The surface covered by this nanobody, on a DUF6984 family protein from Campylobacter, was a patch of β-strands bordered by loops, where acidic side chains lay among aromatic and aliphatic ones.

Target sequence: MRKIRPITTDELRLLNQILKNVYQLRKDRFFYVYEVVTLNDGGMGSFCFYYNNGVDPGKLEDKVYAIGEIEFFDIDNVGCLATLYAYNDNRVAELDIWKYDFSQLKQIPKYF

Starting nanobody: EVQLVESGGGLVQAGGSLRLSCVASGITLIGNRLAWYRQPPGNERDWVATIKDDGTNYADSVKGRFTVSRDNAKNTLYLQMNSLEPEDTATYYCWDREYYIWGQGTLVTVSS

Computed backbone of the complex, before any changes:
Amino acid sequence: MRKIRPITTDELRLLNQILKNVYQLRKDRFFYVYEVVTLNDGGMGSFCFYYNNGVDPGKLEDKVYAIGEIEFFDIDNVGCLATLYAYNDNRVAELDIWKYDFSQLKQIPKYF
Amino acid sequence: EVQLVESGGGLVQAGGSLRLSCVASGITLIGNRLAWYRQPPGNERDWVATIKDDGTNYADSVKGRFTVSRDNAKNTLYLQMNSLEPEDTATYYCWDREYYIWGQGTLVTVSS
């Protein structure tokens, strides 16, 4: 069982920056919770939201859709793409971080 | 009708080799971030390897033994597994990040 944990302040800042961009383009409202599970993606920092329904996050039965993204640089100057995914009912499902050289994420930026 | 189908799993002696295939239908794999994961019996799904364009990365436990590749003409992702160990026993899944879709898995059993 993957460990359920609170979203960190850095993760929440990244989430809210992506949502700010989303709301410039969409009228929809998106919902999320503060419990998350880190994804095993080679340490690039991706995580899923845990809605306390007994279902493992990222199960294949529900489709998710990309709703917004943001690029940033890690402190080692490698580029990263963060993509926010939601279910069809507008619950936020996952925040994916792809660091372009696939190395571990060192730090989510303090400022965007 | 969008699906990923893994194949090539089986029972093999330690030290042997297998090549897994993941055939996509209803989507193209070209340009997508693709990965192999594995789930050992009774354990959580672990990341194995990622490929995007010519970039690849591997979990430490498989570096030098496993190679991820793809054939764009056949719309197929591959995992070449050499020097197999009993600890490699797992159900292997392919994953397409762009469409957020998993295959159904193929079982690999490595015997002593």

All structures and binding effects here were computed estimates that would need experimental confirmation. Residues are numbered sequentially along each chain, without an antibody scheme. Each design was built on the template, meaning the best binder so far, and compared with it.

The first swap was Y100H in CDR3, where the binder's Tyr100 lay against target Val64 and Glu94 and hydrogen-bonded to the latter. Predicted affinity came out flat, and the template stayed. Histidine kept those contacts and reached target Tyr85, while binder Arg97 lost some packing. One polar ring could apparently replace another.

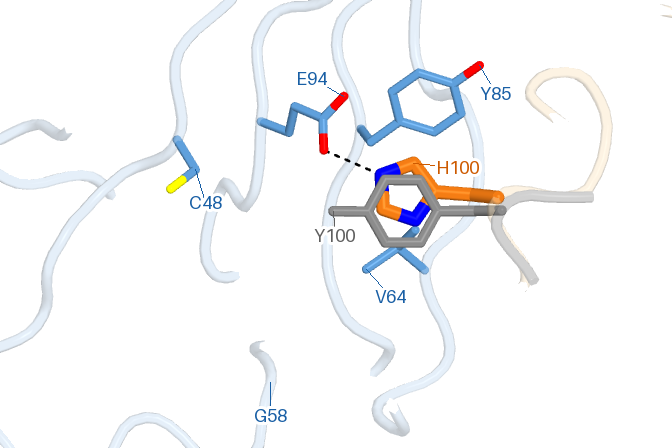
Y100H near target Val64, Tyr85 and Glu94, with the old side chain gray, the new one orange and target residues blue. Dashes in these pictures mark polar contacts in a single prediction; the text counts only contacts that most of the models share.

Consider R33E with Y100P, which changed that tyrosine and CDR1's Arg33, a residue that formed a salt bridge with target Asp96 and rested on Trp98. Predicted affinity was lowered. No reliable pose emerged, and neither swap could be blamed separately.

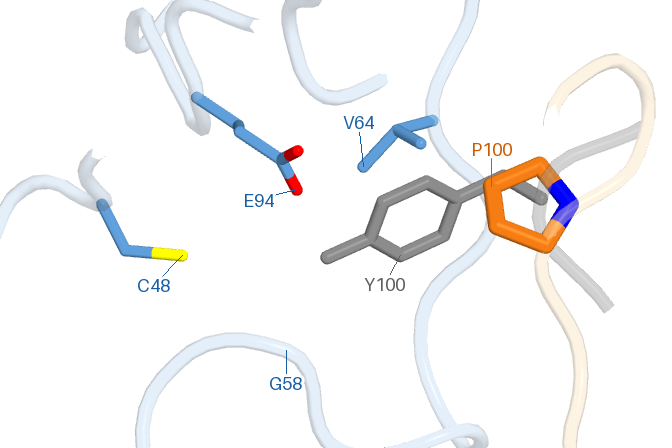
Y100P overlaid on the template's pose, near target Val64 and Glu94.

Y100I put a branched aliphatic side chain in place of the ring beside target Val64 and Glu94. This variant was expected to bind more weakly than the template. Its placement was uncertain, but isoleucine could not have supplied the side-chain hydrogen bond to Glu94.

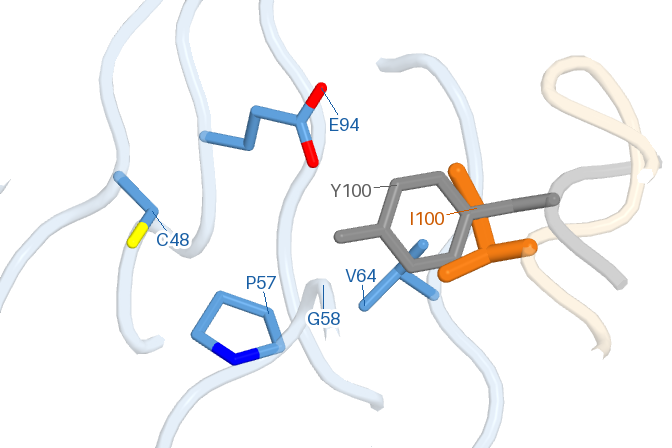
Y100I near target Val64 and Glu94.

In CDR2, T56I replaced a threonine that only grazed target Phe102. Versus the template, it was predicted to bind about equally well and was not adopted. Isoleucine also just brushed the ring, so the added hydrophobicity probably found little use.

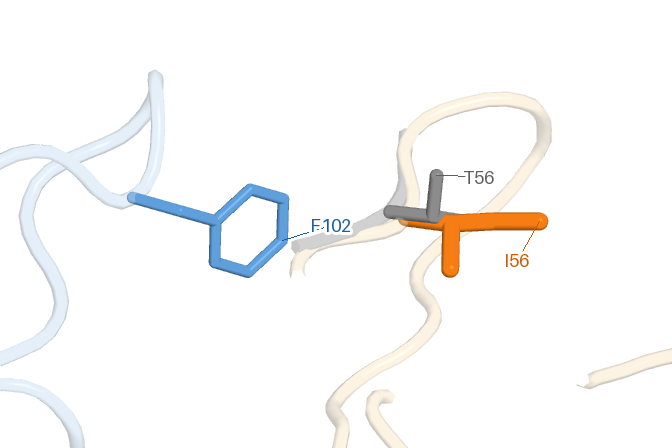
T56I near target Phe102.

R97H altered the CDR3 arginine that leaned on target Tyr85 and Asp96 and formed salt bridges with Glu94 and Asp96. The affinity prediction pointed down. No dependable pose was found; in this template, a shorter, mostly neutral histidine presumably could not replace those bridges.

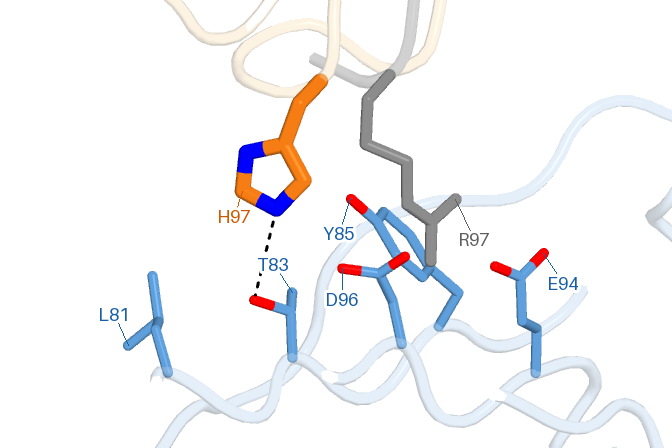
R97H near target Tyr85, Glu94 and Asp96.

Now take Y100G, which removed the side chain touching target Val64 and Glu94. Computed affinity fell relative to the template. The binding arrangement was unresolved, though glycine would have surrendered both the packing and the hydrogen bond.

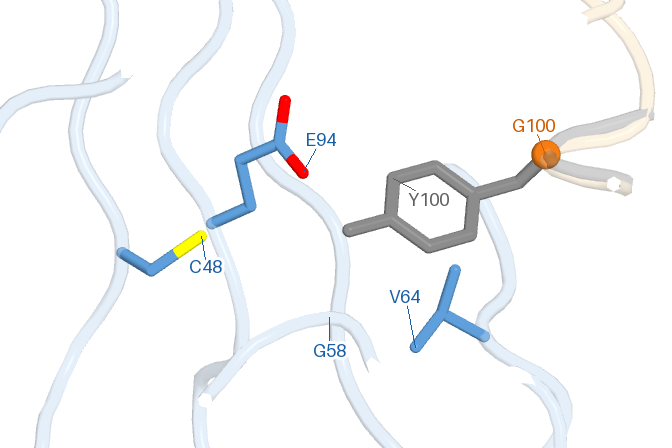
Y100G overlaid on the template's pose, near target Val64 and Glu94.

R33I and R97K together changed both binder arginines that paired with target Asp96. Weaker binding was expected of this variant. It had no trustworthy pose. Isoleucine removed a charge and lysine shortened the reach of another, so either might have mattered.

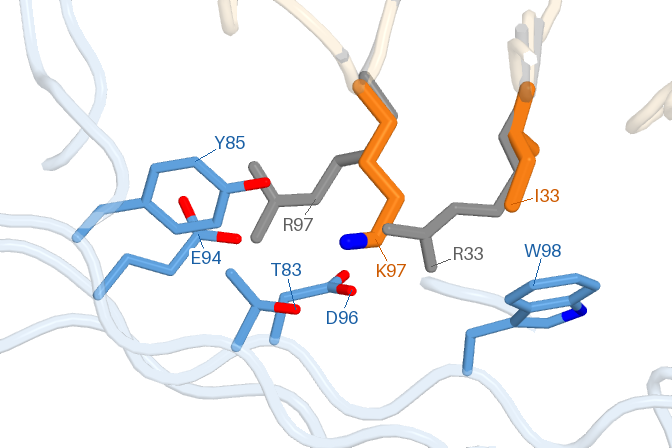
R33I and R97K overlaid on the template's pose, near target Glu94, Asp96 and Trp98.

R33E alone reversed the charge facing target Asp96 and Trp98. Against the template, it bound worse in the prediction. The complex could not be modelled with confidence, but repulsion between glutamate and Asp96 was a likely cause.

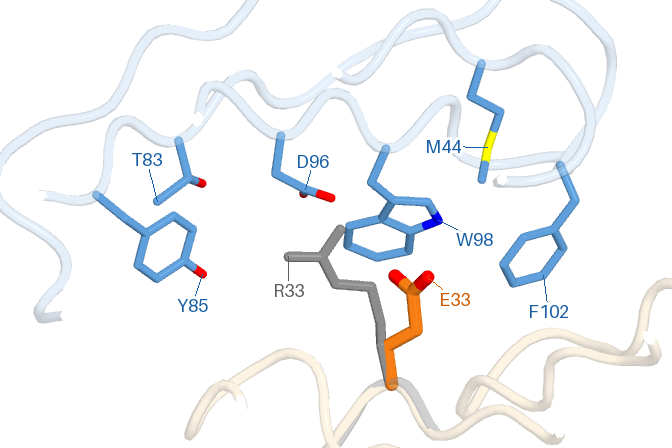
R33E overlaid on the template's pose, near target Asp96 and Trp98.

R97N and Y100N placed small amides at the two CDR3 positions contacting target Glu94. Computed affinity went down. No firm pose resulted, and the loss of a charge could not be separated from the loss of a ring.

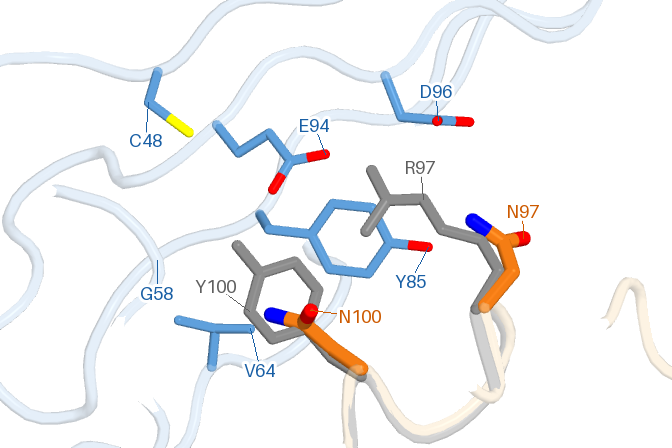
R97N and Y100N overlaid on the template's pose, near target Val64, Tyr85, Glu94 and Asp96.

Consider K52I, at the CDR2 lysine lying against target Trp98. Relative to the template, modelled affinity was reduced. The pose was doubtful. A long, flexible cation may have suited the indole ring better than a short, branched hydrocarbon.

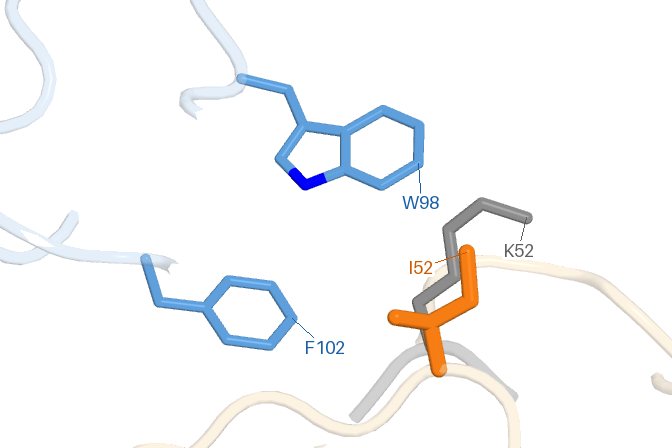
K52I near target Trp98 and Phe102.

R33K changed the binder's partner for target Asp96 and Trp98, while G55N added a side chain to a CDR2 glycine that skimmed Phe102. The pair was expected to weaken binding. No convincing pose appeared. Keeping the positive charge did not suffice here, although the asparagine could equally have been responsible.

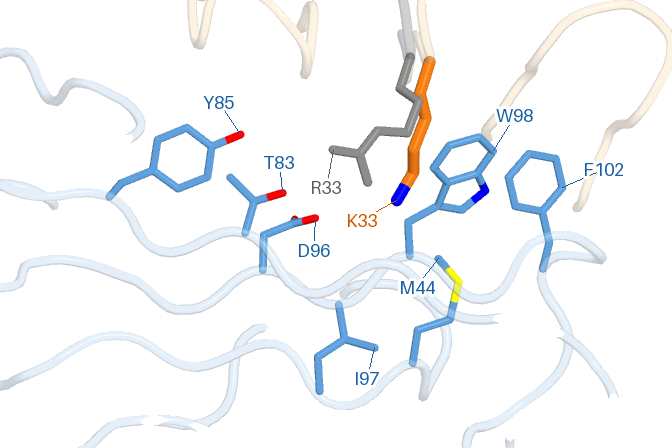
R33K near target Asp96 and Trp98.

N57G and Y58S trimmed neighboring CDR2 residues. Asn57 touched target Phe102 and hydrogen-bonded to its backbone, whereas Tyr58 had no lasting target contact. Versus the template, this design was predicted to bind better, and it became the new template.

Gly57 hardly met Phe102, and Ser58 made no steady contact. Elsewhere, binder Asp46 gained a hydrogen bond to target Asn40, Trp47 lost its packing on that residue, and Arg97 rearranged. The smaller residues may have let the binder settle differently, but neither could be credited alone.

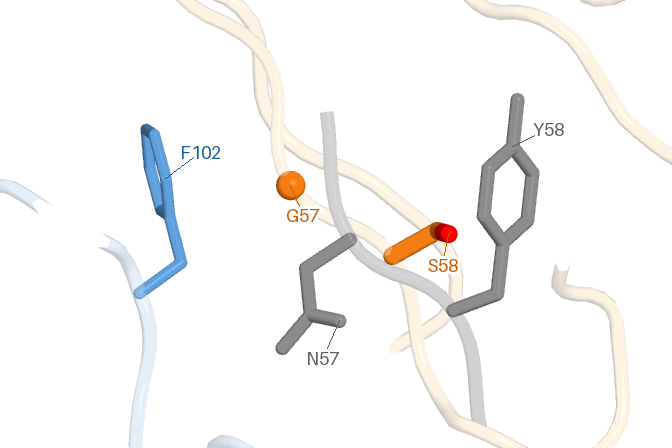
N57G and Y58S near target Phe102.

R33E and R97G came next. Binder Arg33 had been paired with target Asp96, and Arg97 now formed salt bridges with Glu69 and Asp96, a hydrogen bond to Thr83 and a backbone hydrogen bond to Tyr85. Predicted affinity dropped sharply. No credible pose remained, plausibly because an acidic patch had lost both cations and now faced another acid.

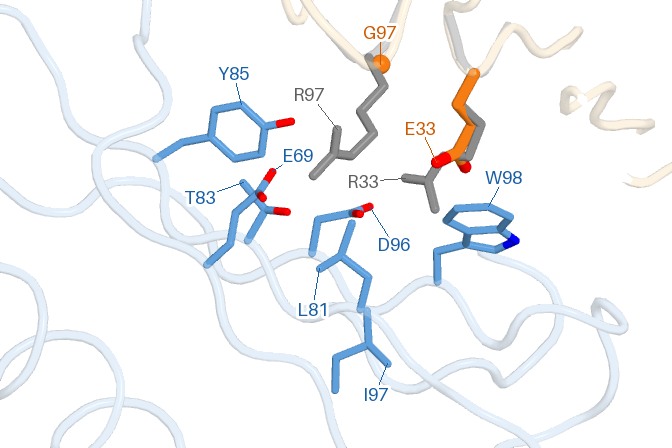
R33E and R97G overlaid on the template's pose, near target Glu69, Thr83, Tyr85 and Asp96.

Consider R97H on this template, replacing the arginine that reached target Glu69, Thr83, Tyr85 and Asp96. Predicted affinity was raised greatly, and the design became the template.

His97 gave up the salt bridges, but hydrogen-bonded to Thr83 and Tyr85 and kept the backbone bond. Binder Trp47 gained packing on target Met44. The same swap had been unfavorable earlier, which suggested that the compact ring fitted only after the CDR2 changes had adjusted the interface.

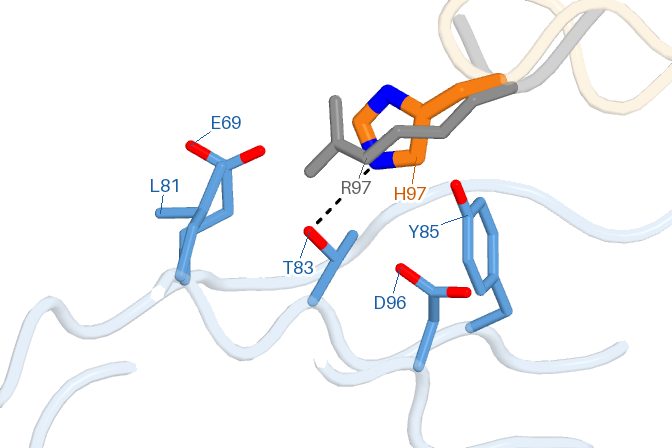
R97H near target Glu69, Thr83, Tyr85 and Asp96.

T56Y introduced a large ring where the binder's threonine skirted target Phe102. This variant was expected to bind far more weakly than the template. Tyrosine scarcely touched Phe102 either, so the contacts did not explain the loss.

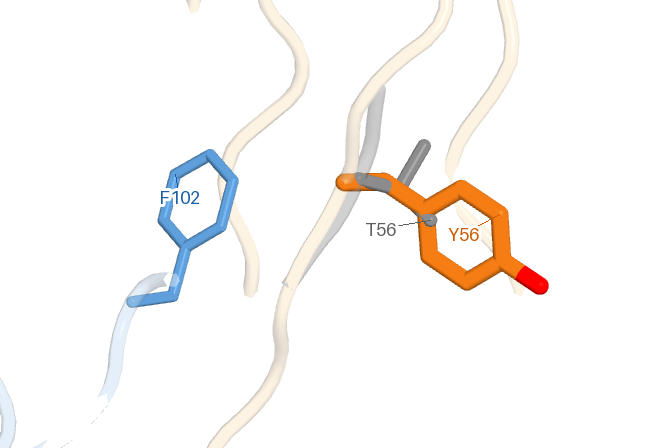
T56Y near target Phe102.

Y100H was then applied where binder Tyr100 touched target Leu60, Val64, Tyr85 and Glu94. Versus the template, it bound better in the prediction and was carried forward.

His100 retained all but the Leu60 contact, including the hydrogen bond to Glu94. Framework Arg45 and Trp102 now rested on Leu60, while His97 lost its side-chain bond to Tyr85. In this setting, the smaller ring perhaps made room for the framework to close in.

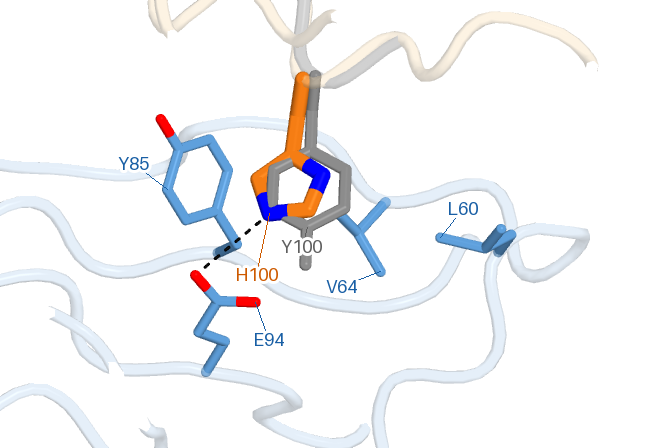
Y100H near target Leu60, Val64, Tyr85 and Glu94.

G55L added bulk to the binder glycine at the edge of target Phe102. The affinity prediction turned steeply down. Leucine did pack against Phe102, and His97 gained contacts, but binder Arg45 left target Leu60, and Trp47 lost both its Met44 contact and its backbone bond with Asn40. The local gain seemed to displace the framework.

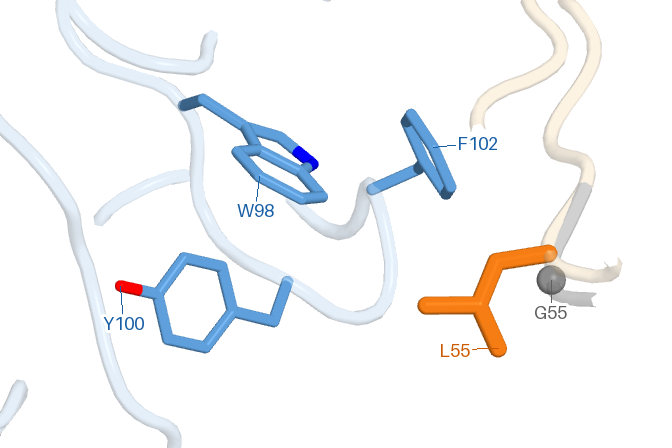
G55L near target Trp98, Tyr100 and Phe102.

Now take G55L, again beside target Phe102, with I30D, at a CDR1 residue without persistent target contact. Computed affinity was greatly lowered. Asp30 stayed unengaged and Leu55 met Phe102, while binder Arg45 lost Leu60 and His97 exchanged its Thr83 and backbone Tyr85 bonds for other contacts. Given its effect alone, leucine was the likelier cause.

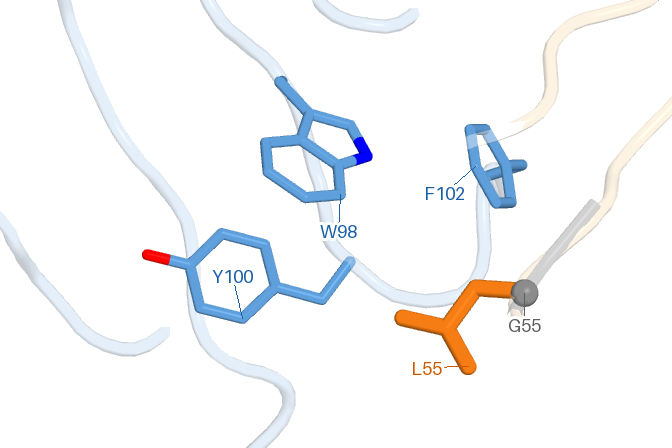
G55L near target Trp98, Tyr100 and Phe102.

The best design overall carried N57G, Y58S, R97H and Y100H. It had a confidently modelled interface and was predicted to bind far better than the starting nanobody.

Final sequence: EVQLVESGGGLVQAGGSLRLSCVASGITLIGNRLAWYRQPPGNERDWVATIKDDGTGSADSVKGRFTVSRDNAKNTLYLQMNSLEPEDTATYYCWDHEYHIWGQGTLVTVSS

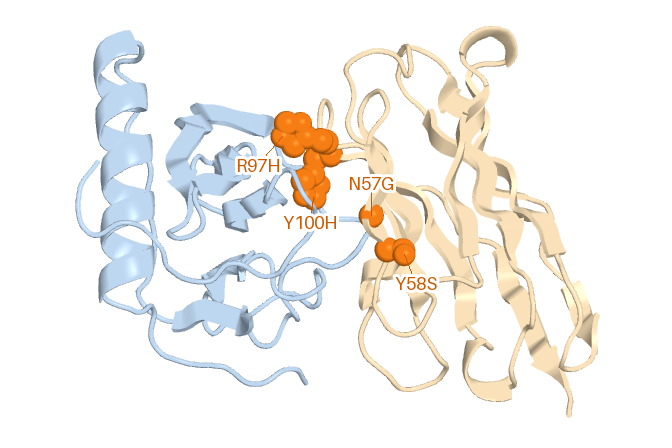
The final complex, with the target pale blue, the binder pale orange and the changed side chains as orange spheres.

For this target, the predictions favored a long cation at binder position 33, with arginine meeting target Asp96 and Trp98, and lysine at 52 against the same tryptophan. Position 100 suited a hydrogen-bonding ring beside target Val64, Tyr85 and Glu94. Position 97 depended on context: arginine was preferred at first, and histidine, bonding to Thr83 and Tyr85, once positions 57 and 58 were small.

The framework also carried the modelled interface. Binder Asp46 and Trp47 held the target loop from Asn40 to Met44, while Arg45, Tyr93 and Trp102 covered target Leu60. The predictions argued against an acid at binder position 33, isoleucine at 52, leucine at 55, tyrosine at 56, and isoleucine or glycine at 100. They favored a compact CDR2 beside target Phe102, even at the cost of some direct contact.